The target is the MTTase N-terminal domain of tRNA-2-methylthio-N(6)-dimethylallyladenosine synthase from Pelobacter propionicus.

Target sequence: NYVYIETFGCQMNVNDSERILTMLADIGYVPTQEPARARLILLNTCSVRAGAEEKVYRRLENLVVLKRHNSRLIIGVGGCVAQQEGEALLERIPKLDLVFGTHNLHLLNDMVLAAER

Starting minibinder sequence: MEKLEFIEVIEKEKGNKVLRLRVYRDEDGDIIIEIFYYDKDKPDEPPAIARVDVPEEEKDERIEELFERLLQ

Here is the predicted structure of the unmutated complex.
């Protein structure tokens, strides 16, 4: 399985990126630079500046279009905007599969496994 | 937003962990389960959230599996 991780709104902290990839490797995910090949796409959001949430929503709307050609694709959003918006992300983006804040990243693997179908 | 028929909310806890499932049926008759997982001792932290789809006939089995897997 491939994972494509995209940082939105700021540069991803190296420690966060390494932690995410290490966790996903435990359940068989390998990084890719090609979102079309991914089983899992994670949008990592690192900024809470005014207006950042709307840009995240627009990026997610574009990413979920990829599900038209890959019904097994899992799309998640994490980081500061995800923590700020929470459930509102699911209401606005119906095809979004996962939302994680900065304090519950330790649940990532369990929730990815639950979403795999 | 899709037109979803609300079915139920089921919540269970073990220790400080809470798992809440919101269950809907979509227009095609499939079941959508929204999963909310949080720590009741940390109310300022938003839940971890996932969404899964299952056929109607698998609803009860899937719900039980989610509680067994995630609430340990």
């Amino acid at each position: 399985n491939y994972v494509y991780i995209e940082t939105f709104g700021c540069q991803m902290n190296v420690n966060d990126s390494e932690r995410i990839l290490t966790m996903l490797a435990d359940i068989g995910y390998v990084p890719t630079q090609e979102p079309a090949r991914a089983r899992l796409i994670l949008l990592n959001t690192c900024s809470v500046r005014a207006g950042a949430e709307e840009k995240v929503y627009r990026r997610l709307e574009n990413l979920v279009v990829l599900k038209r050609h890959n019904s097994r694709l899992i799309i998640g959003v994490g980081g500061c905007v995800a923590q700020q918006e929470g459930e509102a992300l699911l209401e606005r983006i119906p095809k979004l599969d996962l939302v994680f804040g900065t304090h519950n990243l330790h649940l990532l693997n369990d929730m990815v496994l639950a979403a795999e179908r | 937003m899709e037109k979803l028929e609300f079915i139920e909310v089921i919540e269970k806890e073990k220790g400080n962990k809470v798992l809440r499932l919101r269950v809907y049926r979509d227009e095609d008759g499939d079941i959508i389960i929204e999963i909310f997982y949080y720590d009741k001792d940390k109310p300022d932290e938003p839940p971890a959230i996932a969404r899964v789809d299952v056929p109607e006939e698998e609803k009860d089995e899937r719900i039980e599996e989610l509680f067994e897997r995630l609430l340990q």

The structures and binding effects described here, however plausible, are computed rather than measured.

Once Y37L+I49A is introduced into the binder, its predicted interaction with the target strengthens. On strand 3, Leu37 keeps the tyrosine's contact with target Leu107 and adds Met111, a good hydrophobic match. On strand 4, Ala49 gives up packing against target Glu87, Leu90 and Val99 but retains the backbone hydrogen bond to Val99. Neither mutation can be credited alone, and both enter the parent sequence, the baseline for the next comparison.

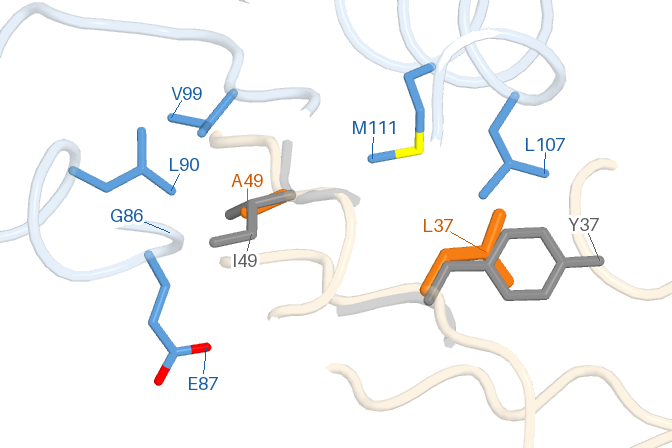
Y37L and I49A near target Glu87, Val99, Leu107 and Met111, with old side chains gray, new ones orange and target residues blue. In every panel, a dashed line is a polar contact in that particular model; the discussion ignores those that don't recur across predictions.

For R22K+E45Y, the predicted change in binding is an increase. Loop residue 45 trades a hydrogen bond to target His103 for packing against both His103 and Gln83, plausibly helped by the broad tyrosine ring. On strand 2, Lys22 loses the arginine's marginal contact with target Glu87. Both mutations are kept.

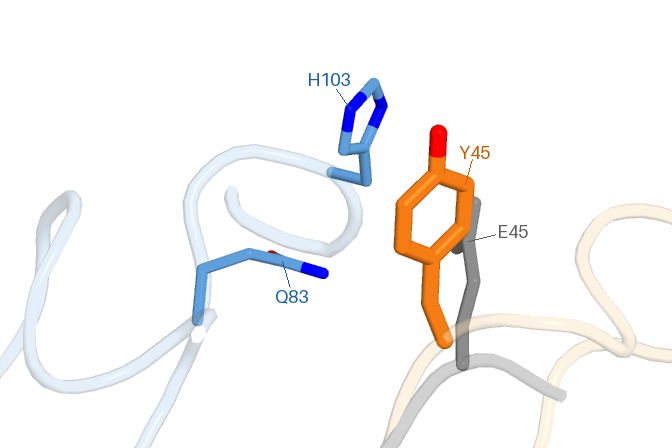
E45Y beside target Gln83 and His103.

With K17R+E34F+D39E+V52I, the complex is expected to form more readily. Arg17 on strand 2 makes a salt bridge with target Asp110, and Glu39 on strand 3 hydrogen-bonds to target His106, partners their shorter predecessors only grazed. Phe34 gains a hydrophobic contact with target Leu90, while Ile52 rests on target Ala115 as valine did. All four are carried forward, their separate contributions unknown.

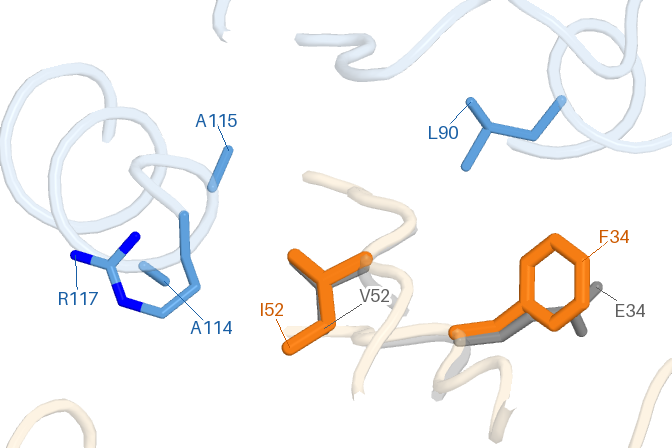
V52I and E34F with target Leu90, Ala114, Ala115 and Arg117.

In silico, R51A+L70Y should sharply lower affinity. In the parent sequence, Arg51 on strand 4 hydrogen-bonds to the target backbone at Pro94 and Asp97, and helix residue Leu70 lies against target Asp110 and Ala114. The mutant cannot be placed reliably, so either the lost arginine or the bulkier tyrosine could be responsible. Both are discarded.

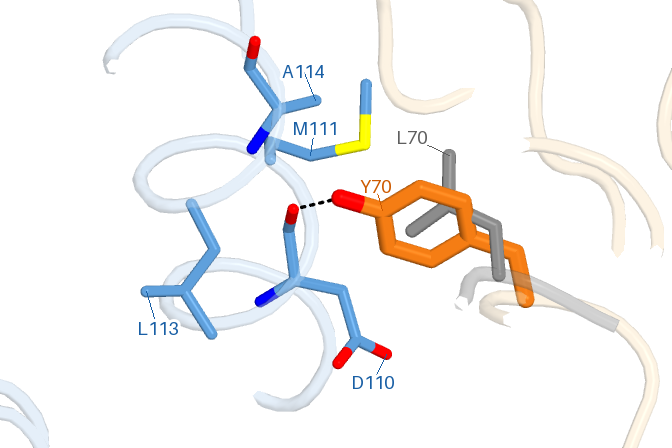
L70Y near target Asp110, Met111 and Ala114.

The model suggests that A49W leaves affinity lower than before. Tryptophan keeps the backbone bond to target Val99 and adds packing on Leu90, Leu96 and Val99, but binder Arg51 now sits near the like-charged target Lys95. Accommodating the large ring may cost more than its contacts return, and Ala49 stays.

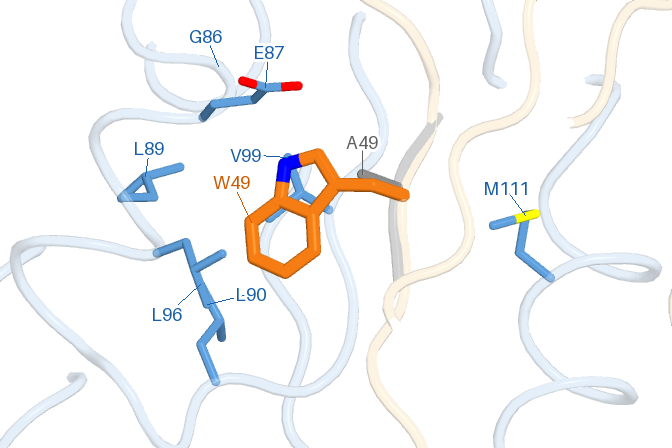
A49W among target Glu87, Leu90, Leu96 and Val99.

Once I35V is introduced, the modelled interaction persists essentially unaltered. This strand 3 residue only brushes target Met111 before and after, and loses a faint contact with Ala114, which may explain why a methyl group matters little. The parent sequence keeps Ile35.

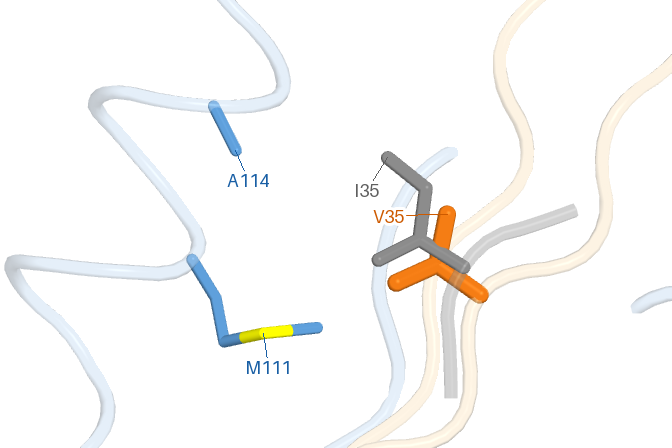
I35V near target Met111 and Ala114.

The computed effect of A48L is an increase in binding. Alanine on strand 4 touches target Leu107 and Met111, whereas leucine also reaches Phe100 and Asn104. The larger side chain probably fills this mostly hydrophobic patch better, even though binder Leu37 loses contact with target Met111. Leu48 joins the parent sequence.

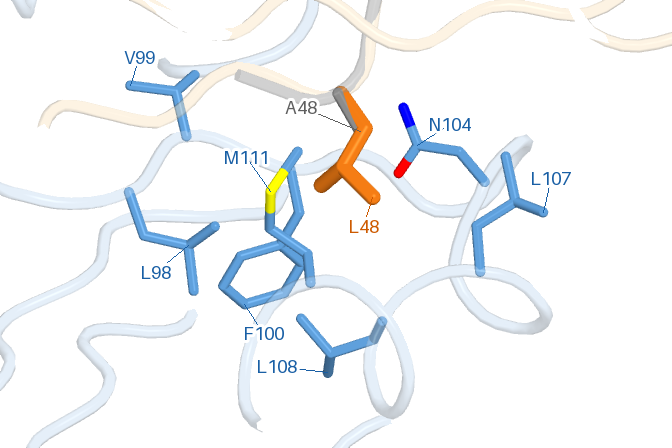
A48L among target Phe100, Asn104, Leu107 and Met111.

With P47I+A49M, the complex is predicted to form far less readily. Loop residue Pro47 and Ala49 both lie against target Glu87 in the parent sequence, but no dependable arrangement emerges for their replacements. Losing proline's rigidity just before strand 4 is one possible cause, and the pair is dropped.

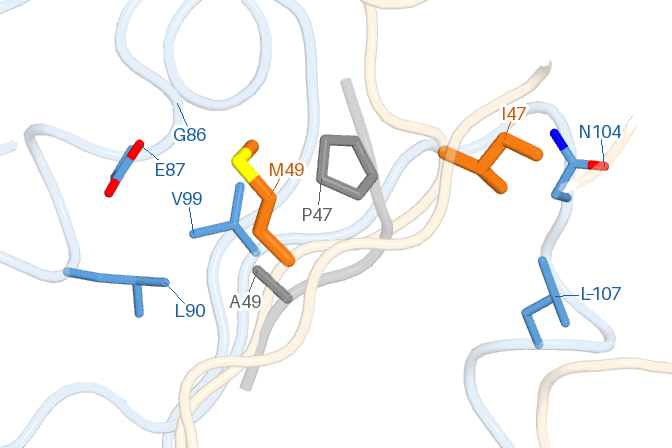
P47I and A49M near target Glu87, Leu90, Val99 and Asn104.

In silico, R17Y+E58W should not appreciably alter affinity. Tyr17 exchanges the salt bridge with target Asp110 for packing on Leu107, perhaps an even trade. In the helix, Glu58 hardly reaches target Arg117, and tryptophan finds no steady partner. Neither is adopted.

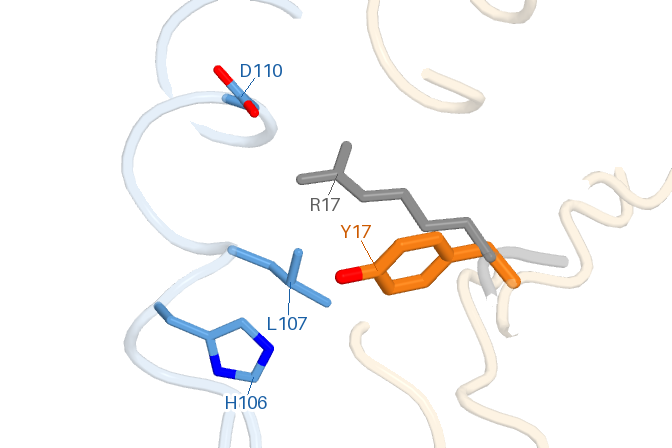
R17Y beside target His106, Leu107 and Asp110.

The model suggests that R51M+L66Y leaves affinity much lower, with no trustworthy bound structure. In the parent sequence, which stands, Arg51 pairs its backbone with target Asp97 and helix residue Leu66 only skims target Ala114. Methionine could make the same backbone bond, so that contact alone does not explain the loss.

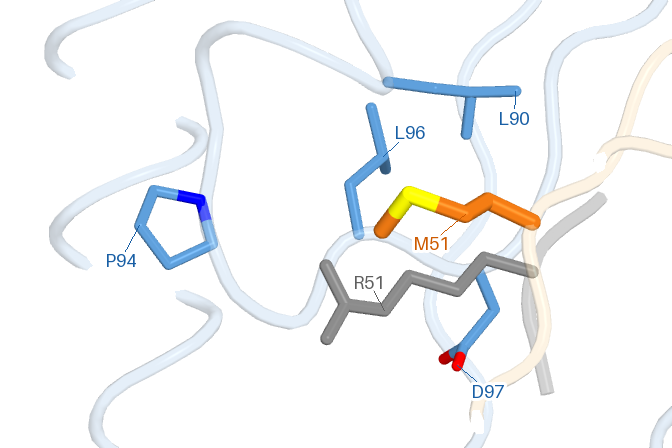
R51M near target Pro94, Leu96 and Asp97.

Once P47H is introduced, the predicted interaction weakens. Histidine gives up proline's packing on target Glu87 for glancing contacts with Val99 and Asn104. This single mutation shows that Pro47 contributes, perhaps through both its fit and its restraint of the loop, and proline is retained.

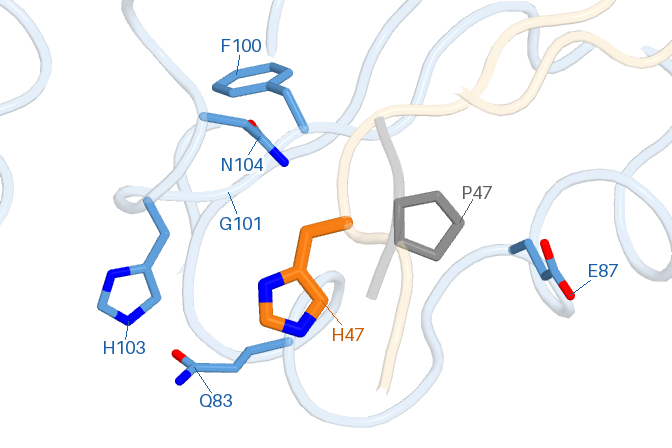
P47H near target Gln83, Glu87 and Asn104.

For P47K+I52Y, the predicted change in binding is a large decrease. The parent sequence sets Pro47 against target Glu87 and Ile52 against target Ala115, while the mutant has no reliable placement. Crowding by tyrosine on strand 4 may compound the loss of proline. Neither mutation is kept.

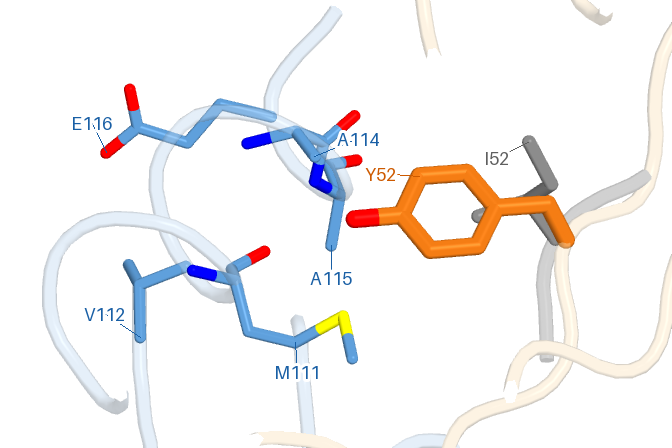
I52Y laid onto the earlier design's pose, near target Met111, Ala114 and Ala115.

With D53Q, the complex is expected to form about as readily as before. Neither side chain at this strand 4 position makes steady contact with the target, so removing the charge seems to matter little. Asp53 stays.

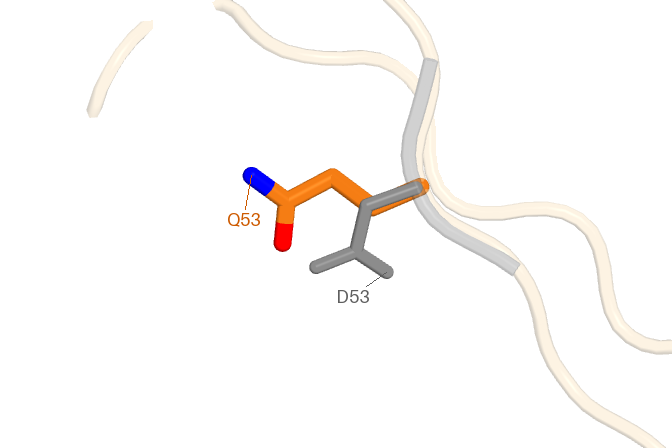
D53Q, with no target residue close enough to be drawn.

In silico, E39L+P47K should greatly lower affinity. Leucine cannot reproduce the side-chain hydrogen bonding that likely links Glu39 to target His106, and lysine again replaces the proline beside target Glu87. The mutant's position is too uncertain to apportion the loss, and it is set aside.

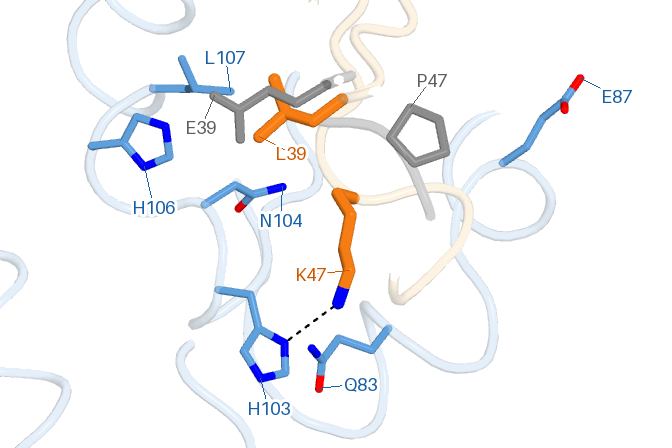
E39L and P47K near target Glu87, His103, His106 and Leu107.

The model suggests that I35M+L48V leaves affinity about where it was. Val48 touches the same target residues as leucine (Phe100, Asn104, Leu107 and Met111). Met35 loosens its position's contact with target Met111 while binder Leu37 regains one, so the hydrophobic cluster appears able to repack. The parent sequence is unchanged.

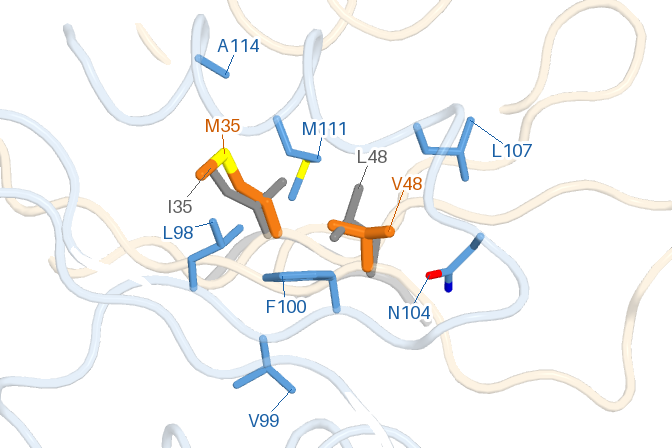
I35M and L48V with target Phe100, Asn104, Leu107 and Met111.

Once A49I is introduced, the computed interaction remains much the same. Isoleucine adds target Gly86 and Leu90 to alanine's contacts, but binder Pro47 slips off target Glu87, possibly offsetting the gain. Ala49 is retained. This near tie hints that Y37L drove the first mutant's result, although the surroundings have since changed.

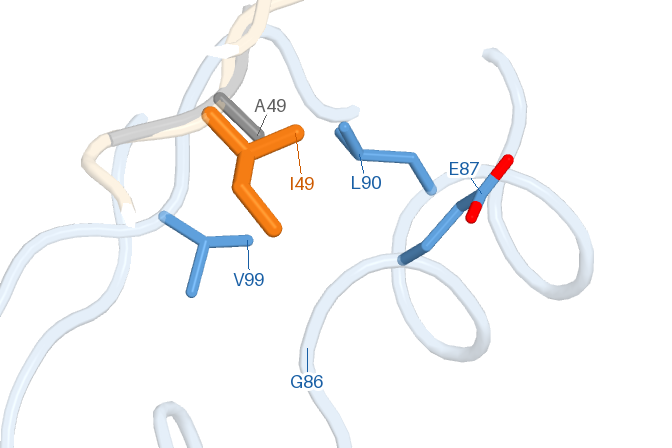
A49I beside target Gly86, Glu87, Leu90 and Val99.

The computed effect of R62K+L70A is a large decrease in binding. Despite their like charges, binder Arg62 lies against target Arg117, and it hydrogen-bonds to the backbone of target Ala114; lysine keeps neither interaction. Ala70 loses all of leucine's packing on target Asp110, Met111 and Ala114. The helix apparently sheds two anchors at once, and the mutant is discarded.

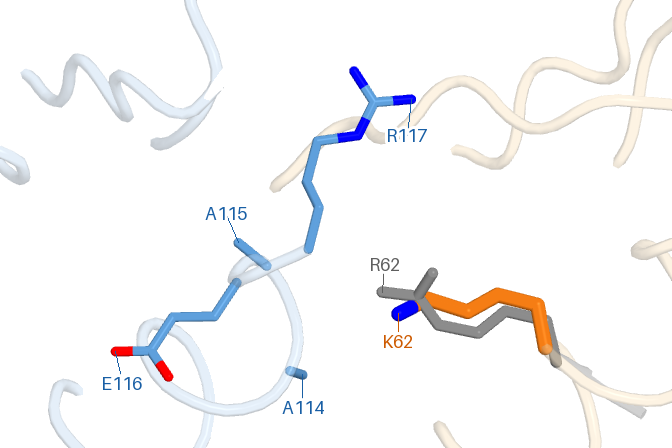
R62K near target Ala114, Glu116 and Arg117.

With A49H+R51W, the complex is predicted to form far less readily. These positions supply strand 4's backbone bonds to target Val99 and Asp97. Two bulky rings may obstruct that pairing, though there is no credible bound structure to confirm it. The parent sequence stands.

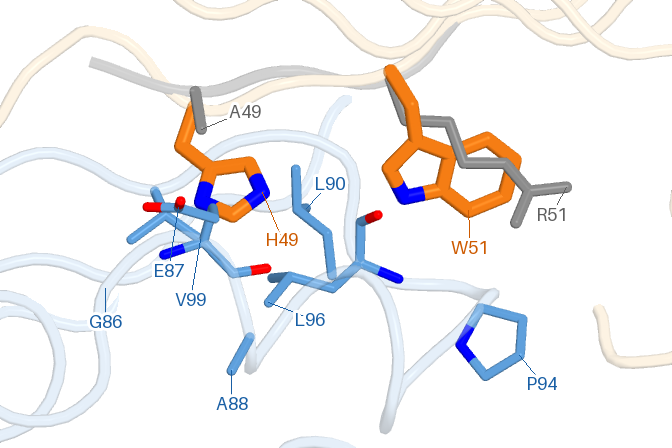
A49H and R51W laid onto the earlier design's pose, near target Glu87, Leu90, Pro94 and Val99.

In silico, A49L should raise affinity. Leucine preserves the backbone bond to target Val99 and the contact with Glu87, and adds packing on Gly86 and Val99. Elsewhere, binder Gln72 gains a hydrogen bond to target Asp110. Leucine's shape may suit this site better than isoleucine's or tryptophan's, though the contacts do not fully explain the difference. The mutation is kept.

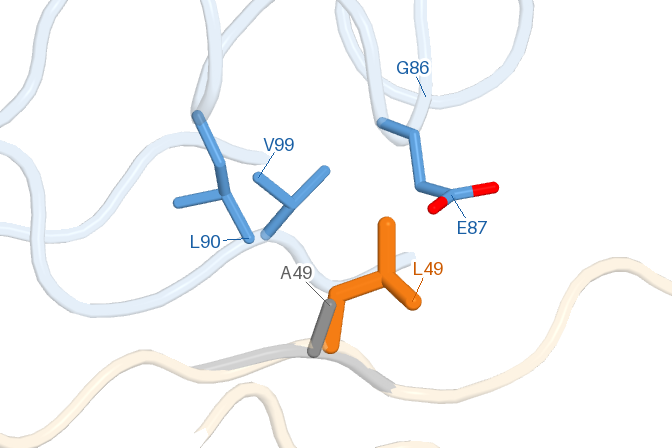
A49L beside target Gly86, Glu87, Leu90 and Val99.

That mutant is the best design overall, with a confidently modelled interface and far better predicted binding than the start. It carries K17R+R22K+E34F+Y37L+D39E+E45Y+A48L+I49L+V52I.

Final sequence: MEKLEFIEVIEKEKGNRVLRLKVYRDEDGDIIIFIFLYEKDKPDYPPLLARIDVPEEEKDERIEELFERLLQ

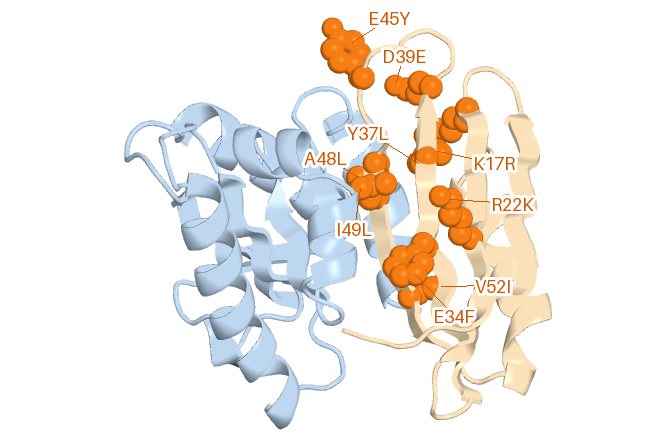
The final complex, with the target pale blue, the binder pale orange and side chains that differ from the start as orange spheres.

The predictions favor a binder whose strand 4 pairs with the target backbone, position 49 with Val99 and position 51 with Asp97. The clearest gains come from leucine at 48, facing target Phe100, Leu107 and Met111, and leucine at 49, facing target Gly86, Glu87 and Val99. Valine appears tolerable at 48, while proline is preferred at 47.

Around this core, with support only from combined mutations, they favor an aliphatic residue at binder position 37, aromatic rings at 34 and 45 against target Leu90 and His103, and long polar side chains at 17 and 39 to reach target Asp110 and His106, though tyrosine also seems acceptable at 17. Binder positions 35, 53 and 58 tolerate the changes tried.

The predictions argue against tryptophan at binder position 49 and against replacing Pro47. They also favor keeping binder Arg51, Arg62 and Leu70, since every mutant that alters one loses much of its predicted binding, although none of the three is tested alone.